Researcher: The target is a bacterial diguanylate cyclase: MHGRCFTEISDDIFKISKRNATALSILMVDLDKFKAINDTFGHKVGDDVLVQFATILEQALRKSDVSCRFGGGFVVLLPDTNMEGGLKVSENIREKAEQACMYLNSDLKVKYTVSIGVSQIDFTHELNIDKALQRIDEALYIAKNNGRNQVAVK

The starting nanobody, numbered sequentially along its chain, is: EVQLVESGGGLVQPGGSLRLSCAASGSISGIFTMAWYRQAPGKGRELVAGITIFGRIFYADSVKGRFTISRDNAKNTLYLQMNSLRPEDTAVYYCAFGRFHSEEEEDASYWGQGTLVTVSS

A model of the two together, with the target as the first chain:
Amino acid sequence: MHGRCFTEISDDIFKISKRNATALSILMVDLDKFKAINDTFGHKVGDDVLVQFATILEQALRKSDVSCRFGGGFVVLLPDTNMEGGLKVSENIREKAEQACMYLNSDLKVKYTVSIGVSQIDFTHELNIDKALQRIDEALYIAKNNGRNQVAVK
Amino acid sequence: EVQLVESGGGLVQPGGSLRLSCAASGSISGIFTMAWYRQAPGKGRELVAGITIFGRIFYADSVKGRFTISRDNAKNTLYLQMNSLRPEDTAVYYCAFGRFHSEEEEDASYWGQGTLVTVSS
């Protein structure tokens, strides 16, 4: 549901957060070198990696948080969360992914990392979530360009 | 599955302009990055310009200020407006769509067959 209704849900959360003057943060999470996992191990293993990471992500988020899949990655909305809180959640997600391991059999495992871009919505200057989406896209690019497996802010 | 078809290449004099189009057919669900690459004779393929589904645009330094990338979401078409063309812009231009947050050539998922641009007097 979250992935298919992201636009409607994000608009509602934006409006509620703005009305209540509560902080709203957003992050973009992408599995590092995910195409290489698919090319090396096949799309079934790649799908299993995505399922494992989606579970890690869900367990790291509160019920009020919203996640949506985009391509090989995820966009997450964090209501009632300022930049500091967004960074803490992001680093927790990154660490859990780094520590995770998926076994294909007793002798073969797949490890992966994620890169994350984080931003806080600026209700003073922003009328919807679109500029923030662009900022986390840029932050994620910075995280990847700086060596992946890290969090960047904009 | 996505199929990409480029058009708009041709012969043009230095200082001239061309507009390339890339028509995408099939399901573009999950496509994140849409980009133009080029390959000059005897050279490797290089990024020219790209745009993400969230609107982040990026250009190679060699084309900044002269080329403009855009897209039409309703028609699933990617464009490259090329102005102030130079002989060094001569290359086969390729449209590439990727499902990943990456500007790297190896991370593109789908490629067109290419369209030749020749800049010569």

Modeller: All structures and outcomes here are model predictions, so experiments might show different effects on binding.

Researcher: What does E103L do? That CDR3 glutamate rests against the target's Y141.

Modeller: The modelled interface deteriorates sharply, and the mutant has no reliable placement on the target. Leucine can suit an aromatic neighbour, but this version of the loop may need glutamate's polarity.

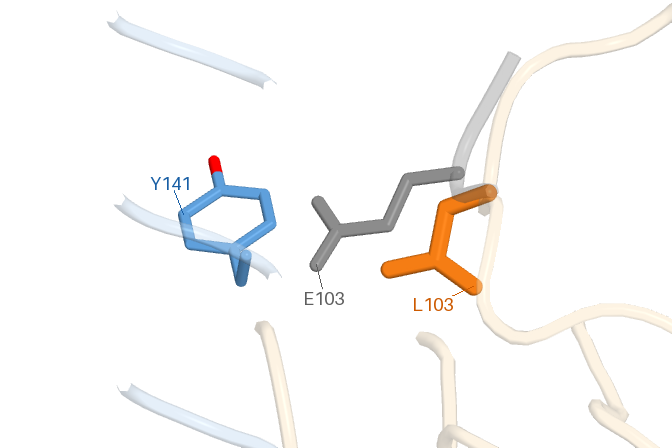
E103L overlaid on the parent's pose near target Y141, with the old side chain gray, the new one orange and the target blue. In every panel, a dashed line is a polar contact in that particular model; a bond that most other predictions lack is treated as absent in the text.

Researcher: And F58N+H101N+E104D? F58 in CDR2 and E104 in CDR3 have no lasting contacts. H101 lies against the target's D30, L140 and Y141 and hydrogen-bonds to D137 and K144.

Modeller: The modelled interface improves, making this the new parent. N58 hydrogen-bonds to target Y141, and D104 forms a salt bridge with R148. N101 keeps the bonds to D137 and the contact with L140, and its backbone bonds to D30. These short polar side chains seem well matched to their partners, though no single mutation can be credited.

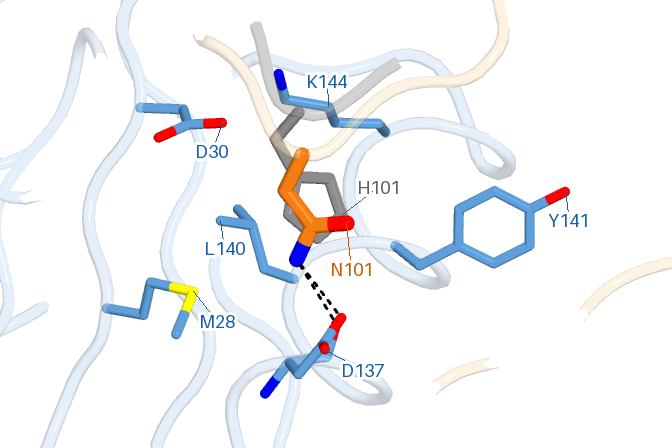
H101N among target M28, D30, D137, L140, Y141 and K144.

Researcher: What about F100S? This CDR3 ring sits against the target's D30, F34 and G72.

Modeller: It improves the modelled interface and is carried forward. Serine only grazes target D30 and K144, but the binder's N101 now hydrogen-bonds to K144 instead of D30, and its F54 regains a contact with V75. Removing the ring may let the rest of the binder settle better.

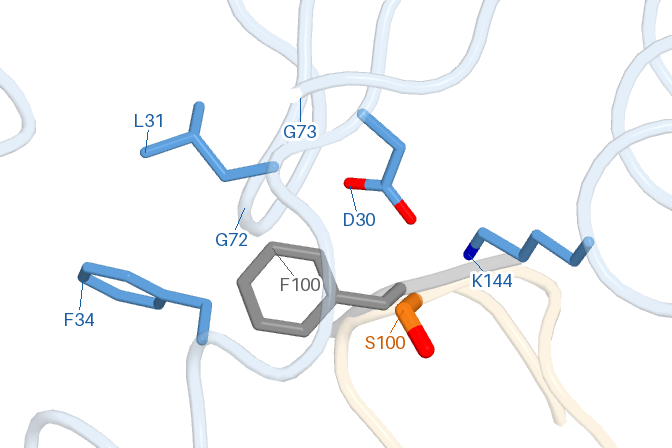
F100S with target D30, L31, F34, G72, G73 and K144.

Researcher: How does T52Q+N58F+D107E fare? In CDR2, T52 hydrogen-bonds to target D137 and N58 to Y141, while D107 in CDR3 pairs with R148.

Modeller: There is a large deterioration in the modelled interface, with no dependable pose. All three side chains grow, which could upset closely spaced polar contacts, but their effects cannot be separated.

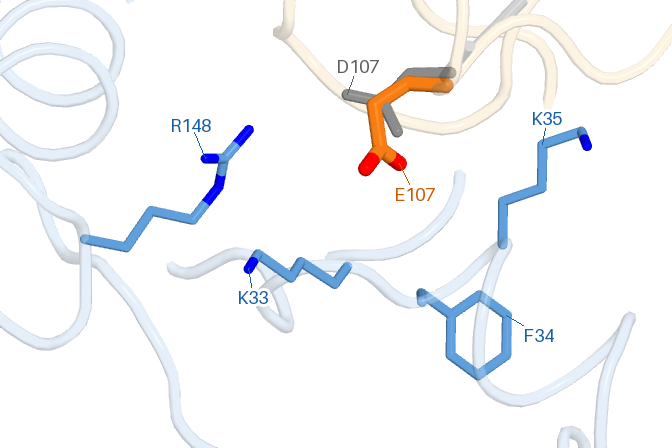
D107E near target K33, F34, K35 and R148.

Researcher: Take A108D, where the CDR3 alanine just brushes target K35.

Modeller: The modelled interface deteriorates badly. D108 finds no stable partner, despite the nearby lysine. In CDR2, N58 loses its hydrogen bond to target Y141 and G55 its backbone bond to Q134. Another negative charge in an already acidic loop may shift how the binder sits.

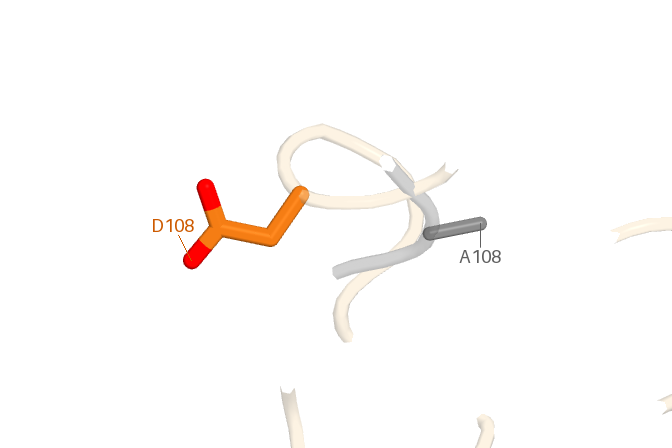
A108D with the parent overlaid on the new pose and no target residue close enough to draw.

Researcher: What happens with F32K? That CDR1 phenylalanine leans on the target's M28 and D137.

Modeller: The modelled interface deteriorates, even though K32 makes a salt bridge with target D30, lies against F70 and hydrogen-bonds to its backbone. The binder also loses contacts from F54, G55 and R56. Burying a charge is costly, and the new bonds probably fail to replace the ring's fit beside methionine.

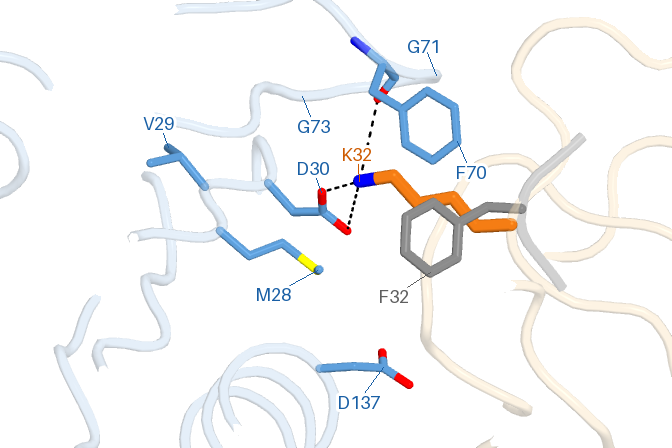
F32K among target M28, V29, D30, F70, G71, G73 and D137.

Researcher: And E103L on the current parent, where the glutamate hydrogen-bonds to target Y141?

Modeller: This time the modelled interface improves, and the mutant becomes the parent. L103 lies against the tyrosine, a reasonable nonpolar pairing, although N58 gives up its hydrogen bond there. The same mutation did much harm in the starting design, so the intervening changes, three of them in this loop, presumably create a setting that accommodates leucine.

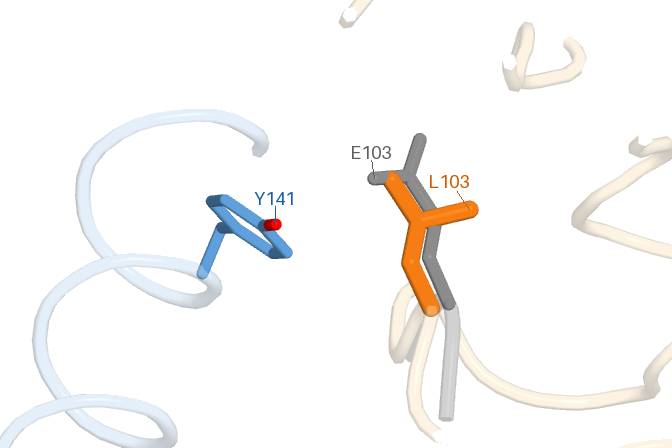
E103L beside target Y141.

Researcher: What about E106D? This CDR3 glutamate only skims target K35.

Modeller: The modelled interface is essentially unchanged, so the parent stays. Aspartate keeps the charge and the same faint contact, suggesting that side-chain length matters little here.

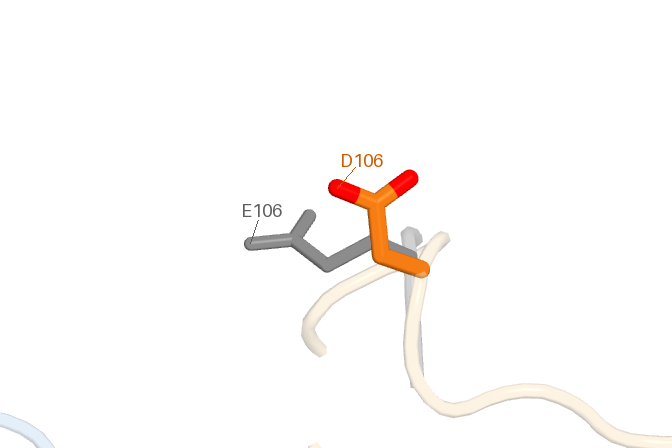
E106D, with no target residue near enough to draw.

Researcher: Then S109R, at a CDR3 serine that also lightly touches target K35?

Modeller: A steep deterioration of the modelled interface follows. Arginine makes no lasting contact, while the binder's F32 slips off target M28 and D137, and F54 leaves V75. A bulky positive group near a lysine may displace the binder, though that explanation is indirect.

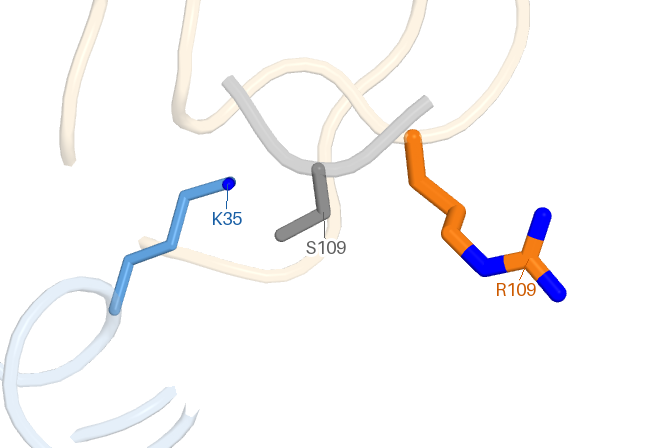
S109R near target K35.

Researcher: D104 forms a salt bridge with target R148. What does D104P do?

Modeller: The modelled interface deteriorates greatly. The bridge disappears, and the binder's N101 also loses its hydrogen bonds to target D137. Proline removes the charge and restricts the backbone, so it probably reshapes the loop too.

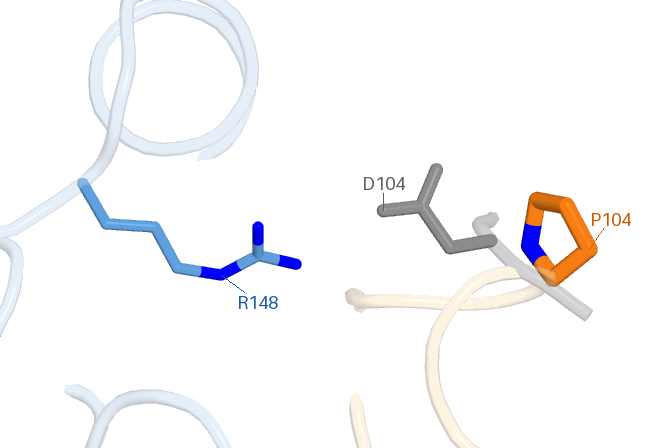
D104P beside target R148.

Researcher: And N101K? The asparagine hydrogen-bonds to the target's D137 and K144 and touches L140.

Modeller: That causes a major deterioration in the modelled interface. Lysine reaches target M28 and forms a salt bridge with D30, but the D137 and K144 bonds go. So do the binder's R99 bond to G72 and L103 contact with Y141. Histidine and asparagine can both donate and accept hydrogen bonds, and this site seems to favor such compact groups over a long cation.

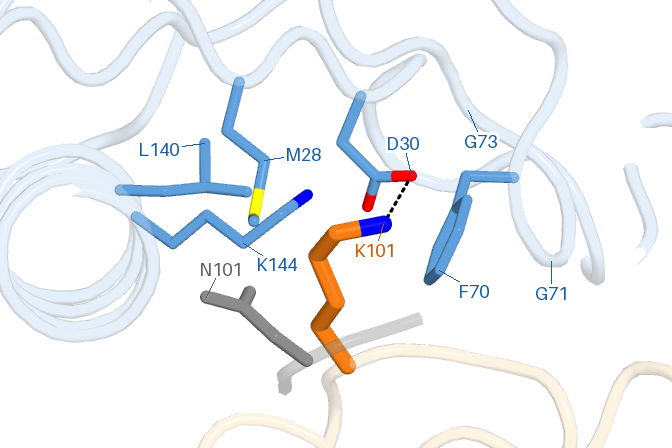
N101K among target M28, D30, F70, G71, G73, L140 and K144.

Researcher: How about R99N+E105P+E106D, all in CDR3? R99 bonds backbone to backbone with target G72, E105 has no regular partner, and E106 grazes K35.

Modeller: The modelled interface deteriorates substantially, yet the contacts explain little. The G72 bond survives, and only the binder's N101 bond to target K144 is lost. Since E106D alone is neutral, suspicion falls on the other two mutations, perhaps through loop shape.

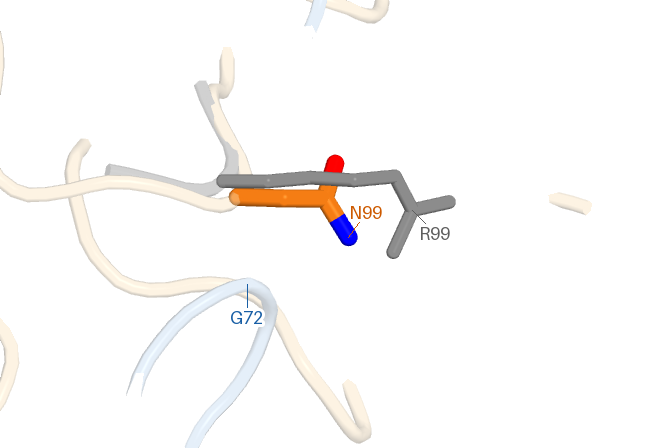
R99N beside target G72.

Researcher: What comes of R56V? This CDR2 arginine stretches along the target's D137, E138 and Y141, forming a salt bridge with D137.

Modeller: It severely deteriorates the modelled interface, leaving the binder's position uncertain. Valine has neither the reach nor the positive charge that appears to suit this acidic stretch of helix.

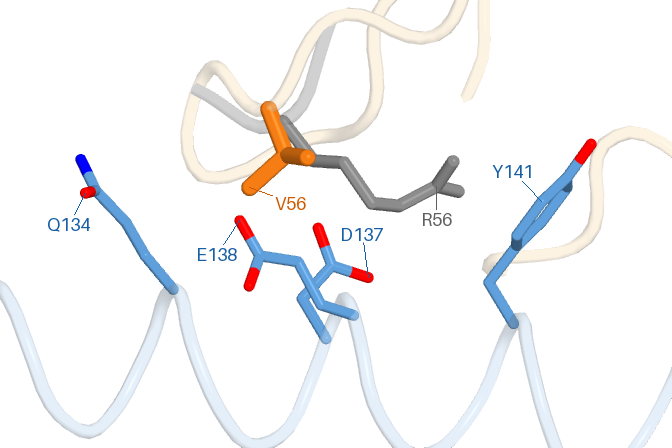
R56V with target Q134, D137, E138 and Y141.

Researcher: And F54S? That CDR2 ring nestles among the target's M28, F70, V75 and L133.

Modeller: The modelled interface deteriorates drastically, and no trustworthy pose emerges. Serine would leave that hydrophobic pocket largely empty. The same substitution helps at binder position 100, so a ring's value seems to depend on what surrounds it.

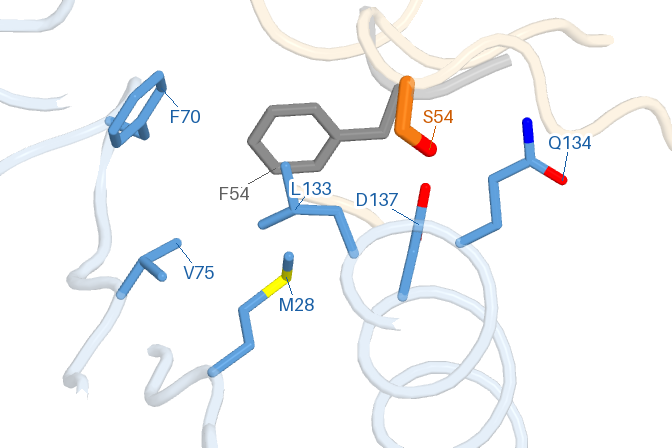
F54S overlaid on the parent's pose, with target M28, F70, V75, L133, Q134 and D137.

Researcher: What about R99Y+S100T+A108I? R99 has its backbone bond to target G72, S100 brushes D30 and K144, and A108 brushes K35.

Modeller: The modelled interface deteriorates heavily, and the pose moves. Y99 keeps the backbone bond and adds contact with target F34, while T100 and I108 touch only lightly. The binder's E106 gains a salt bridge to R148, but its F32 loses M28, F70 and D137. Reshaping CDR3 may lever CDR1 away, though no one mutation can be blamed.

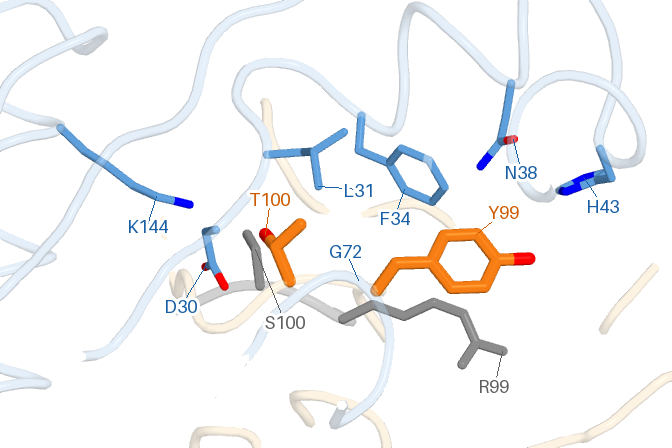
R99Y and S100T with target D30, L31, F34, N38, H43, G72 and K144.

Researcher: Which design is best overall?

Modeller: The one carrying F58N+F100S+H101N+E103L+E104D, whose modelled interface is confidently placed and greatly improved over the start: EVQLVESGGGLVQPGGSLRLSCAASGSISGIFTMAWYRQAPGKGRELVAGITIFGRINYADSVKGRFTISRDNAKNTLYLQMNSLRPEDTAVYYCAFGRSNSLDEEDASYWGQGTLVTVSS

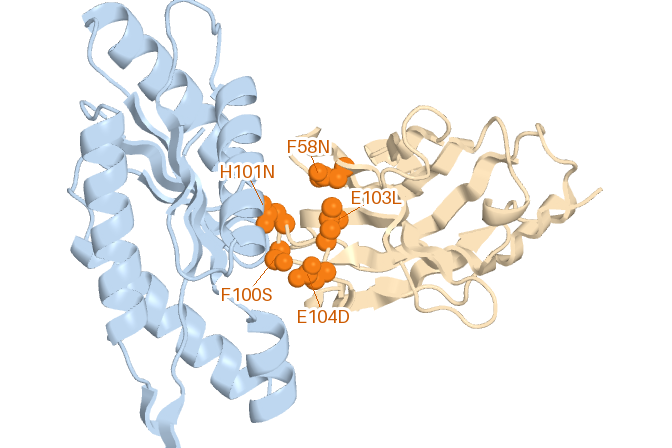
The final complex, with the target pale blue, the binder pale orange and side chains that differ from the start as orange spheres.

Researcher: So what does this target want from a binder?

Modeller: The predictions favor aromatic rings at binder positions 32 and 54, covering the target's M28 and F70, with F54 also reaching V75 and L133. Around target D137 they favor hydrogen bonds from T52 and a compact N101, plus the long, positive R56. Target Y141 is flanked by the binder's R56, N58 and, in the matching loop context, L103. Aspartates at binder positions 104 and 107 pair with target R148, the R99 backbone holds G72, and a small serine suits position 100.

The predictions disfavor shrinking F54 or R56, putting proline at 104, or adding charge at 108 or 109. They also disfavor lysine at 32 or 101, where a new salt bridge to target D30 comes at the expense of established contacts.